User: The target is a retroviral-like aspartic protease family protein from Prevotellaceae, possibly a single domain: MQKISKKHPCRVNTIQTDCVITPFFERKKGVLVSGCEVESTVWDTGATNTIISSAVIDALGLKPVRQTQIEGVGGCMDSSVYKINIYVDGCLEFTGIEALSGDIGDYDVIIGMDIITLGDFVITNKDDQTWFAFRYPSSEHIEF

The starting nanobody is: EVQLVESGGGLVQAGGSLRLSCVASGITIGLFYSAWYRQPPGNERDWVATIIFSFTYYADSVKGRFTVSRDNAKNTLYLQMNSLEPEDTATYYCWDRLDDIWGQGTLVTVSS

The two are predicted to dock like this:
Amino acid sequence: MQKISKKHPCRVNTIQTDCVITPFFERKKGVLVSGCEVESTVWDTGATNTIISSAVIDALGLKPVRQTQIEGVGGCMDSSVYKINIYVDGCLEFTGIEALSGDIGDYDVIIGMDIITLGDFVITNKDDQTWFAFRYPSSEHIEF
Amino acid sequence: EVQLVESGGGLVQAGGSLRLSCVASGITIGLFYSAWYRQPPGNERDWVATIIFSFTYYADSVKGRFTVSRDNAKNTLYLQMNSLEPEDTATYYCWDRLDDIWGQGTLVTVSS
Repeated sequence: MQKISKKHPCRVNTIQTDCVITPFFERKKGVLVSGCEVESTVWDTGATNTIISSAVIDALGLKPVRQTQIEGVGGCMDSSVYKINIYVDGCLEFTGIEALSGDIGDYDVIIGMDIITLGDFVITNKDDQTWFAFRYPSSEHIEF
Repeated sequence: EVQLVESGGGLVQAGGSLRLSCVASGITIGLFYSAWYRQPPGNERDWVATIIFSFTYYADSVKGRFTVSRDNAKNTLYLQMNSLEPEDTATYYCWDRLDDIWGQGTLVTVSS
């Protein structure tokens, strides 16, 4: 069970964590691993896929594993897919994630539903204090 | 083959300091994702600190007292332990995520 919690002293409008992005690698002895440290990683249930910025791609020298098309207002657009590992807050590890490239404003990583649905994602706001928790793998359903 | 060797353990009085070292041998690599664990006598192995590139994370019991660091030129992981308490008595292990290997451990004894 991998888990994190963040307790904010006030209400917040974004859920952010630190992360490190690496290229996907199979475990082999003596492999050099490059990494990109990201302080502005947003968790977004409105994103179907995890998205990385061009800055992350360039910093790691990532090469796409395939191309795909995404549907926008103006029609279909090509997007590149990158196979990466994501390490969140020293506690969570997601390997072999197929992230899309995208323009995500001031952020460098968006963690989407491809990752969020692997576990249990909880936000509470009692007394105007936003608490965020995530655990992986998923372990229970919550009903009110 | 990568091997991890811890050193720097010993007997120290409460309030004292020690610096542990973990030297990786076999290849020249960056220890990009590494951790320190400890096993108190007769107890389970507990997490102490993690370093991922430049990000560091600590167990609540050691925050503010311990500092993990890395010197890639020397292939060495460090744990600076300050304000030691008897409860810090344990065998300390380093761990490398990339190769999923452990060192043999170094004993730290904190006397009152």

Where does it sit?

Advisor: It covers target strands and loops bearing hydrophobic V20, F25, V33 and Y87, acidic D18, E37, E39, D89 and E93, and basic R27, K28 and K29. Numbering is sequential along each chain, not by antibody convention. All structures and binding outcomes here are computed predictions, not measurements.

User: What does F55I/D100V do to the nanobody?

Advisor: It is predicted to weaken binding. Originally, F55 in CDR2 lies against target D18, V20, E37 and E39, while D100 in CDR3 forms a salt bridge with target R27. Valine cannot keep that bridge, but the mutant has no reliable pose, so the cause is uncertain.

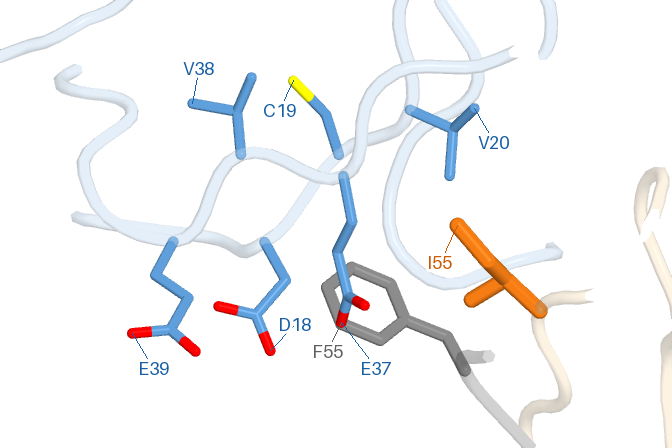
F55I near target D18, V20, E37 and E39, with old side chains gray, new ones orange and target residues blue. These views use one predicted model apiece and draw its polar contacts as dashes; only those that persist from model to model count as bonds in the text.

User: And I27E/S54M?

Advisor: Predicted affinity decreases, again without a trustworthy pose. I27 in CDR1 has no stable contact to lose, whereas S54 hydrogen-bonds to target E37 through backbone and side chain. Removing its hydroxyl may matter.

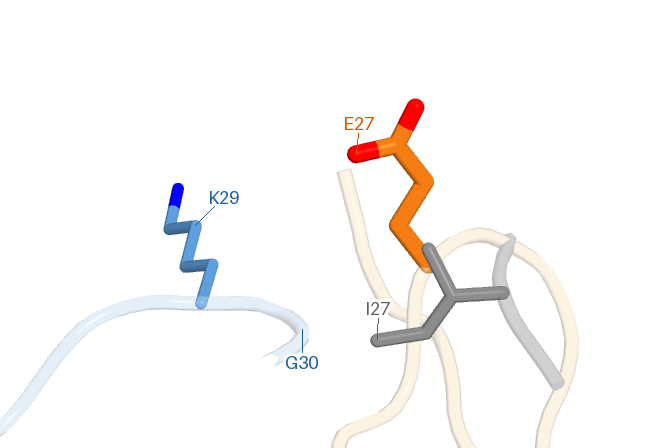
I27E, overlaid on the earlier pose, near target K29 and G30.

User: What about Y57R/L98F/D100Y?

Advisor: This is predicted to impair binding. The replacements alter Y57, resting on target D89 and G90; L98, on target F25 and V33; and D100, paired with target R27. The new placement is too uncertain to separate their effects.

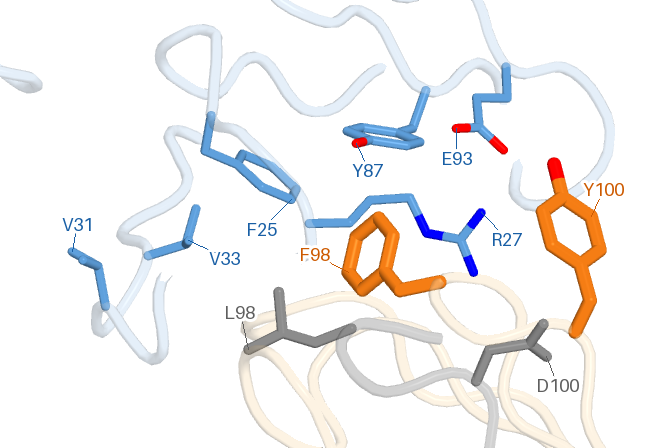
L98F and D100Y near target F25, R27 and V33.

User: How does F55R/R97F fare?

Advisor: Predicted affinity increases, making it the baseline for subsequent mutants. R55 forms salt bridges with target D18, E37 and E39, where phenylalanine only packed. F97 gives up a bridge to target E93 but avoids like charge near R27 and nestles against F25, R27, Y87 and E93. Either replacement could help.

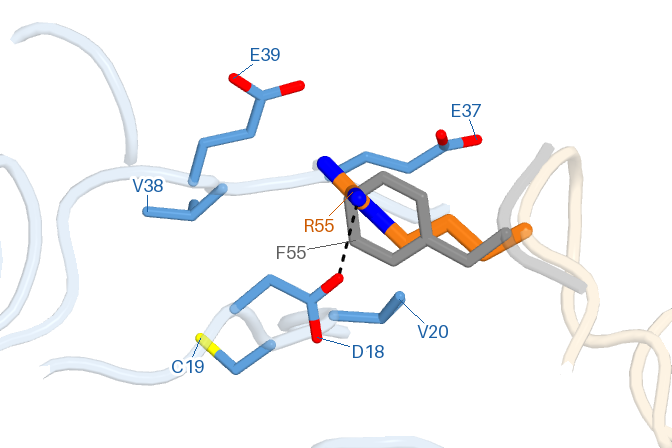
F55R near target D18, E37 and E39.

User: And F32D/D99E?

Advisor: The pair is predicted to weaken binding. In CDR1, D32 loses the ring's contacts with target F25 and V33, while E99 only grazes target K29. Charge probably suits that hydrophobic patch poorly.

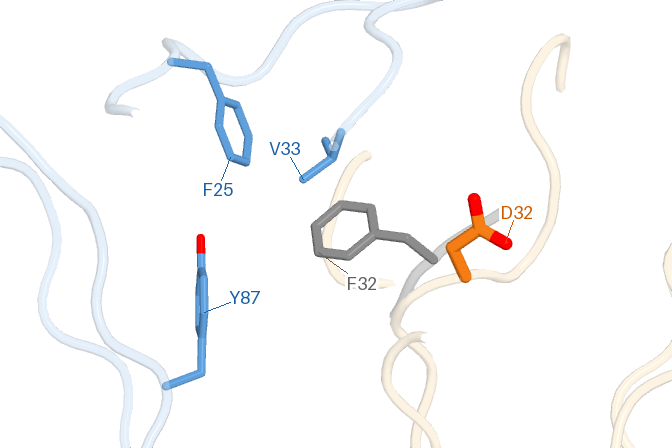
F32D near target F25, V33 and Y87.

User: What does I29M do?

Advisor: Predicted affinity is essentially unchanged, so the baseline stays. I29 touches target G30, V31 and L32, whereas methionine just brushes L32, suggesting that this packing contributes little.

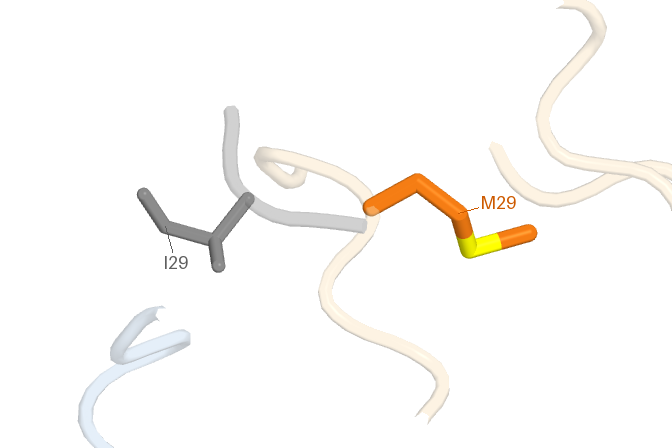
I29M, with the old binder overlaid on the new pose and no target residue close enough to draw.

User: And Y57W?

Advisor: Predicted binding holds about level, and tyrosine stays. Tryptophan loses a hydrogen bond to target D18 but still covers D89 and G90, so either ring seems to serve.

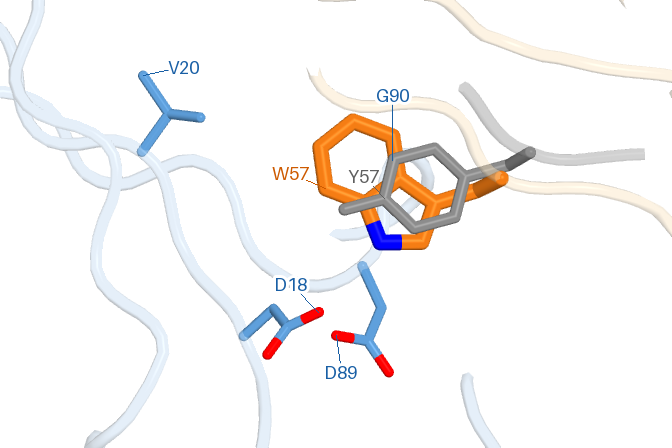
Y57W near target D18, D89 and G90.

User: What about D99Y?

Advisor: It is predicted to improve binding and joins the baseline. D99 has no stable contact, and tyrosine merely skims target K28. Elsewhere, binder T50 gains a hydrogen bond to the target's G90 backbone and D100 packs against R27, while binder F53 leaves E37. The benefit may be indirect.

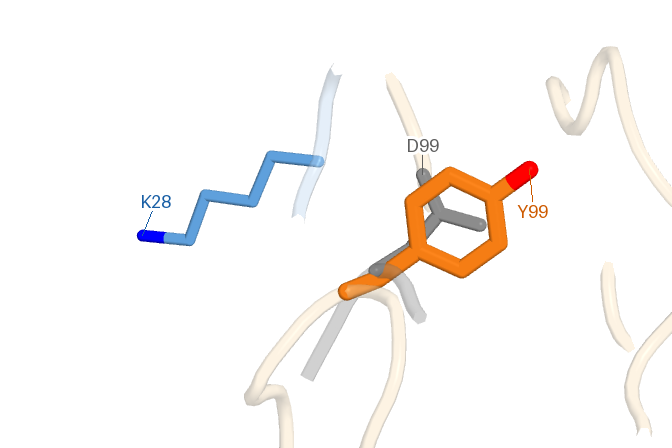
D99Y near target K28.

User: And S54N?

Advisor: Predicted affinity decreases. Asparagine keeps both hydrogen bonds to target E37, although binder Y33 slips off target E93. The local contacts don't explain the decline.

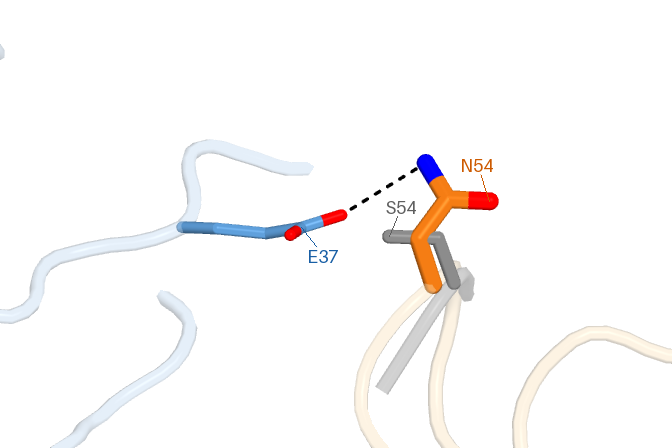
S54N near target E37.

User: What happens with L31E/F97R?

Advisor: This is predicted to strengthen binding and becomes the baseline. Position 31 has no stable contact either way. R97 trades the ring's broad packing for its original bridge to target E93, despite nearby R27. Binder F32 gains target Y87, and binder Y33 and framework W47 reach target G90. In hindsight, R55 probably drove the F55R/R97F gain, though that is never isolated.

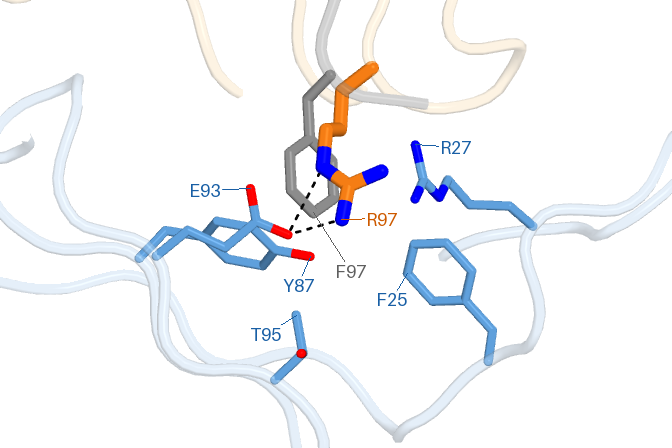
F97R near target F25, R27, Y87 and E93.

User: And T50N/Y57R?

Advisor: Predicted affinity decreases sharply. N50 keeps the hydrogen bond to target G90 but not the packing. R57 bonds to the target's D89 and G90 backbone but loses D18. Binder W47 leaves target G90 and C91, and binder I52 leaves V20. The new bonds apparently cannot offset the looser fit.

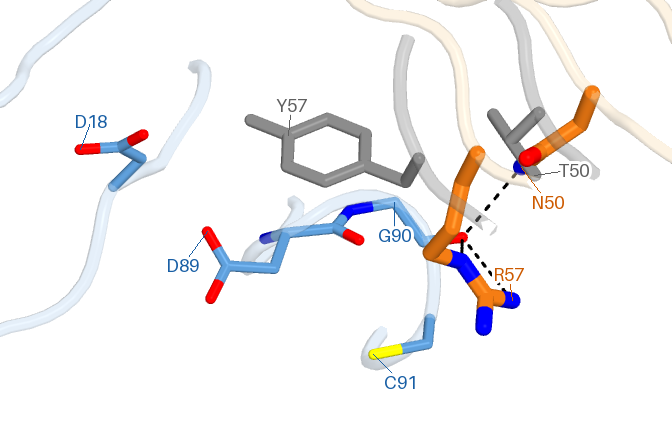
T50N and Y57R near target D18, D89, G90 and C91.

User: What about F32I/I52V/Y57R?

Advisor: It is predicted to impair binding severely, with no dependable pose. In the baseline, F32 covers target F25, V33 and Y87, I52 covers V20 and Y87, and Y57 meets D18, D89 and G90. Smaller hydrophobic side chains might leave gaps, but R57 could also be responsible.

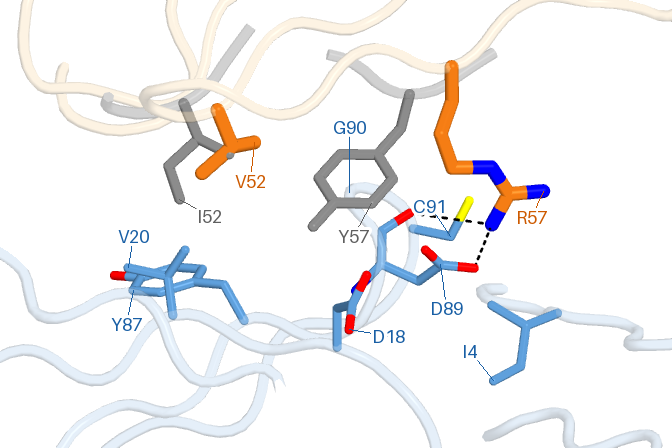
I52V and Y57R near target D18, V20, Y87, D89 and G90.

User: And F53Q/Y57S?

Advisor: Together they are predicted to weaken binding. Q53 hydrogen-bonds to target G35 and E37 but abandons V20, V33 and S34. S57 bonds to the target's G90 backbone, losing tyrosine's packing and its bond to D18. Polar contacts seem a poor exchange for these rings.

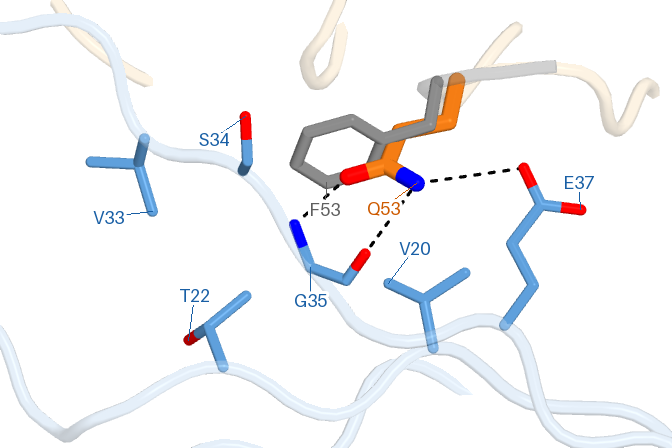
F53Q near target V20, V33, S34, G35 and E37.

User: How does T50K/S54T/D100Y do?

Advisor: Predicted affinity decreases steeply. K50 and T54 keep their hydrogen bonds to target G90 and E37, but position 50 and binder W47 stop packing against G90. Y100 touches target R27 without a salt bridge. No single replacement can be blamed.

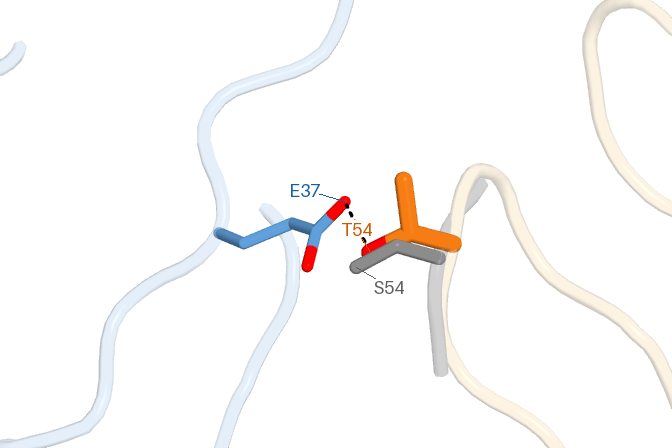
S54T near target E37.

User: And Y33K/S34N/R55K?

Advisor: The trio is predicted to improve binding and is carried forward. K33 exchanges tyrosine's contacts with target Y87 and G90 for a salt bridge to E93. Binder position 34 has no stable contact before or after. K55 bridges target D18 and E39, where arginine bridged D18 and E37. The added charge pair is a plausible, unisolated contributor.

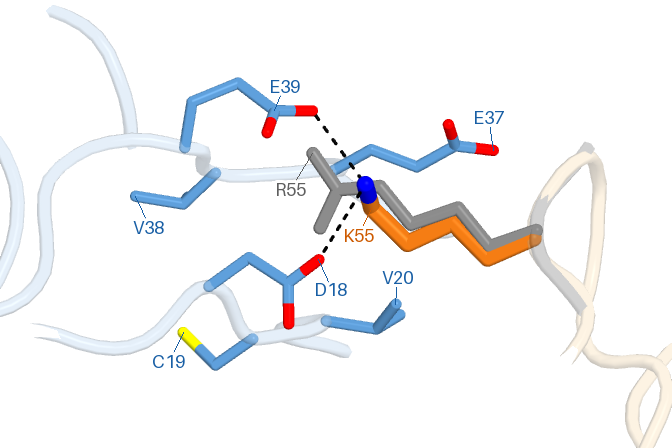
R55K near target D18, E37 and E39.

User: What about K55N?

Advisor: Predicted affinity decreases. Shorter, neutral asparagine loses the bridges to target D18 and E39 and only grazes V20 and E37. This acidic cluster appears to prefer a long, positive side chain.

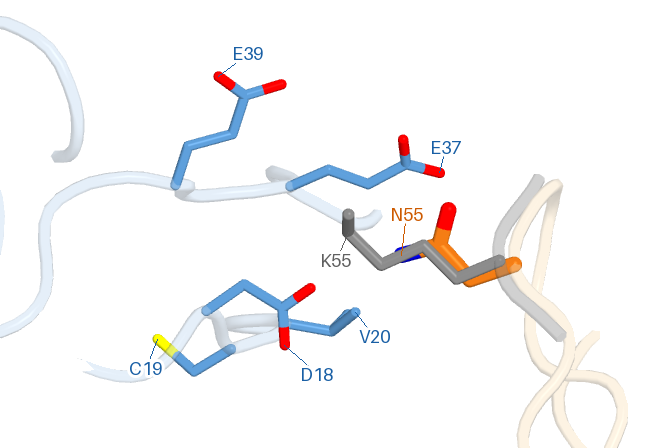
K55N near target D18, V20, E37 and E39.

User: And S54R?

Advisor: Predicted binding hardly moves, so serine stays. Arginine keeps the backbone bond to target E37 and swaps the side-chain hydrogen bond for a salt bridge. Since it fits, size alone seems not to explain the S54N result.

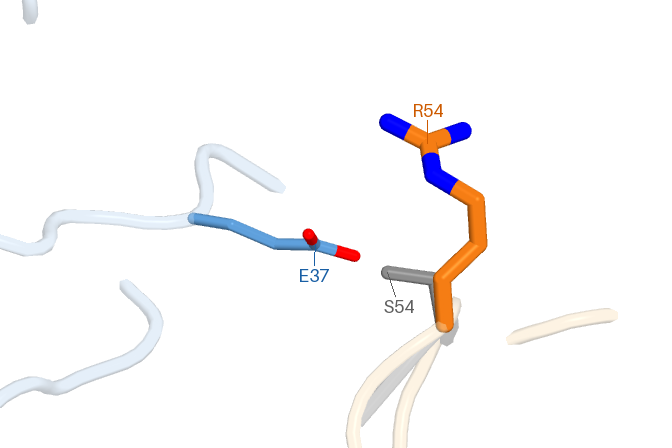
S54R near target E37.

User: What does R97Q do?

Advisor: It is predicted to impair binding. Glutamine hydrogen-bonds to target E93 and, through a backbone bond, to R27, but cannot form arginine's salt bridge with E93. Positive charge seems valuable here.

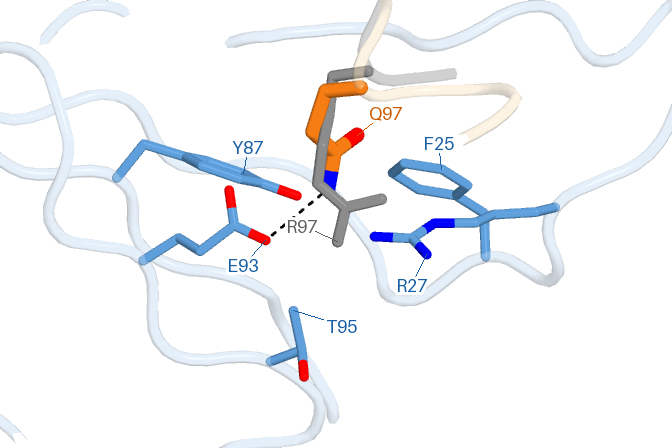
R97Q near target R27 and E93.

User: Which design is best overall, and what does this target want?

Advisor: The best carries L31E/Y33K/S34N/F55K/D99Y relative to the start, with far stronger predicted binding and a confidently modelled interface: EVQLVESGGGLVQAGGSLRLSCVASGITIGEFKNAWYRQPPGNERDWVATIIFSKTYYADSVKGRFTVSRDNAKNTLYLQMNSLEPEDTATYYCWDRLYDIWGQGTLVTVSS

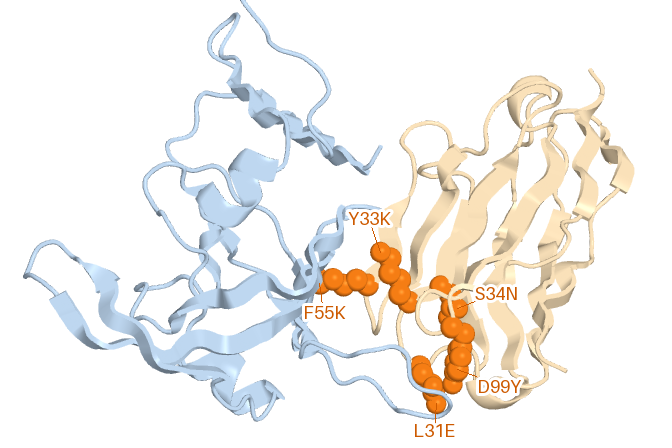
The final complex, with the target pale blue, the binder pale orange and side chains differing from the start as orange spheres.

The predictions favor positive side chains facing the target's acids: lysine or arginine at binder 55 for D18 and E39, and R97, joined by K33, for E93. They also favor hydrophobic cover, with binder F32 and L98 on target F25 and V33, and I52 and F53 on V20.

At the target's D89–C91 loop, they favor an aromatic ring at binder 57 alongside T50 and W47. Serine or arginine at binder 54 suits target E37. Y99 helps, and in the final model reaches target K29 and G30.

They disfavor neutral amides at binder 54, 55 and 97. Mutants that remove the rings at 32, 53 or 57, or replace T50 or D100, also have lower predicted affinity, though each carries other replacements too.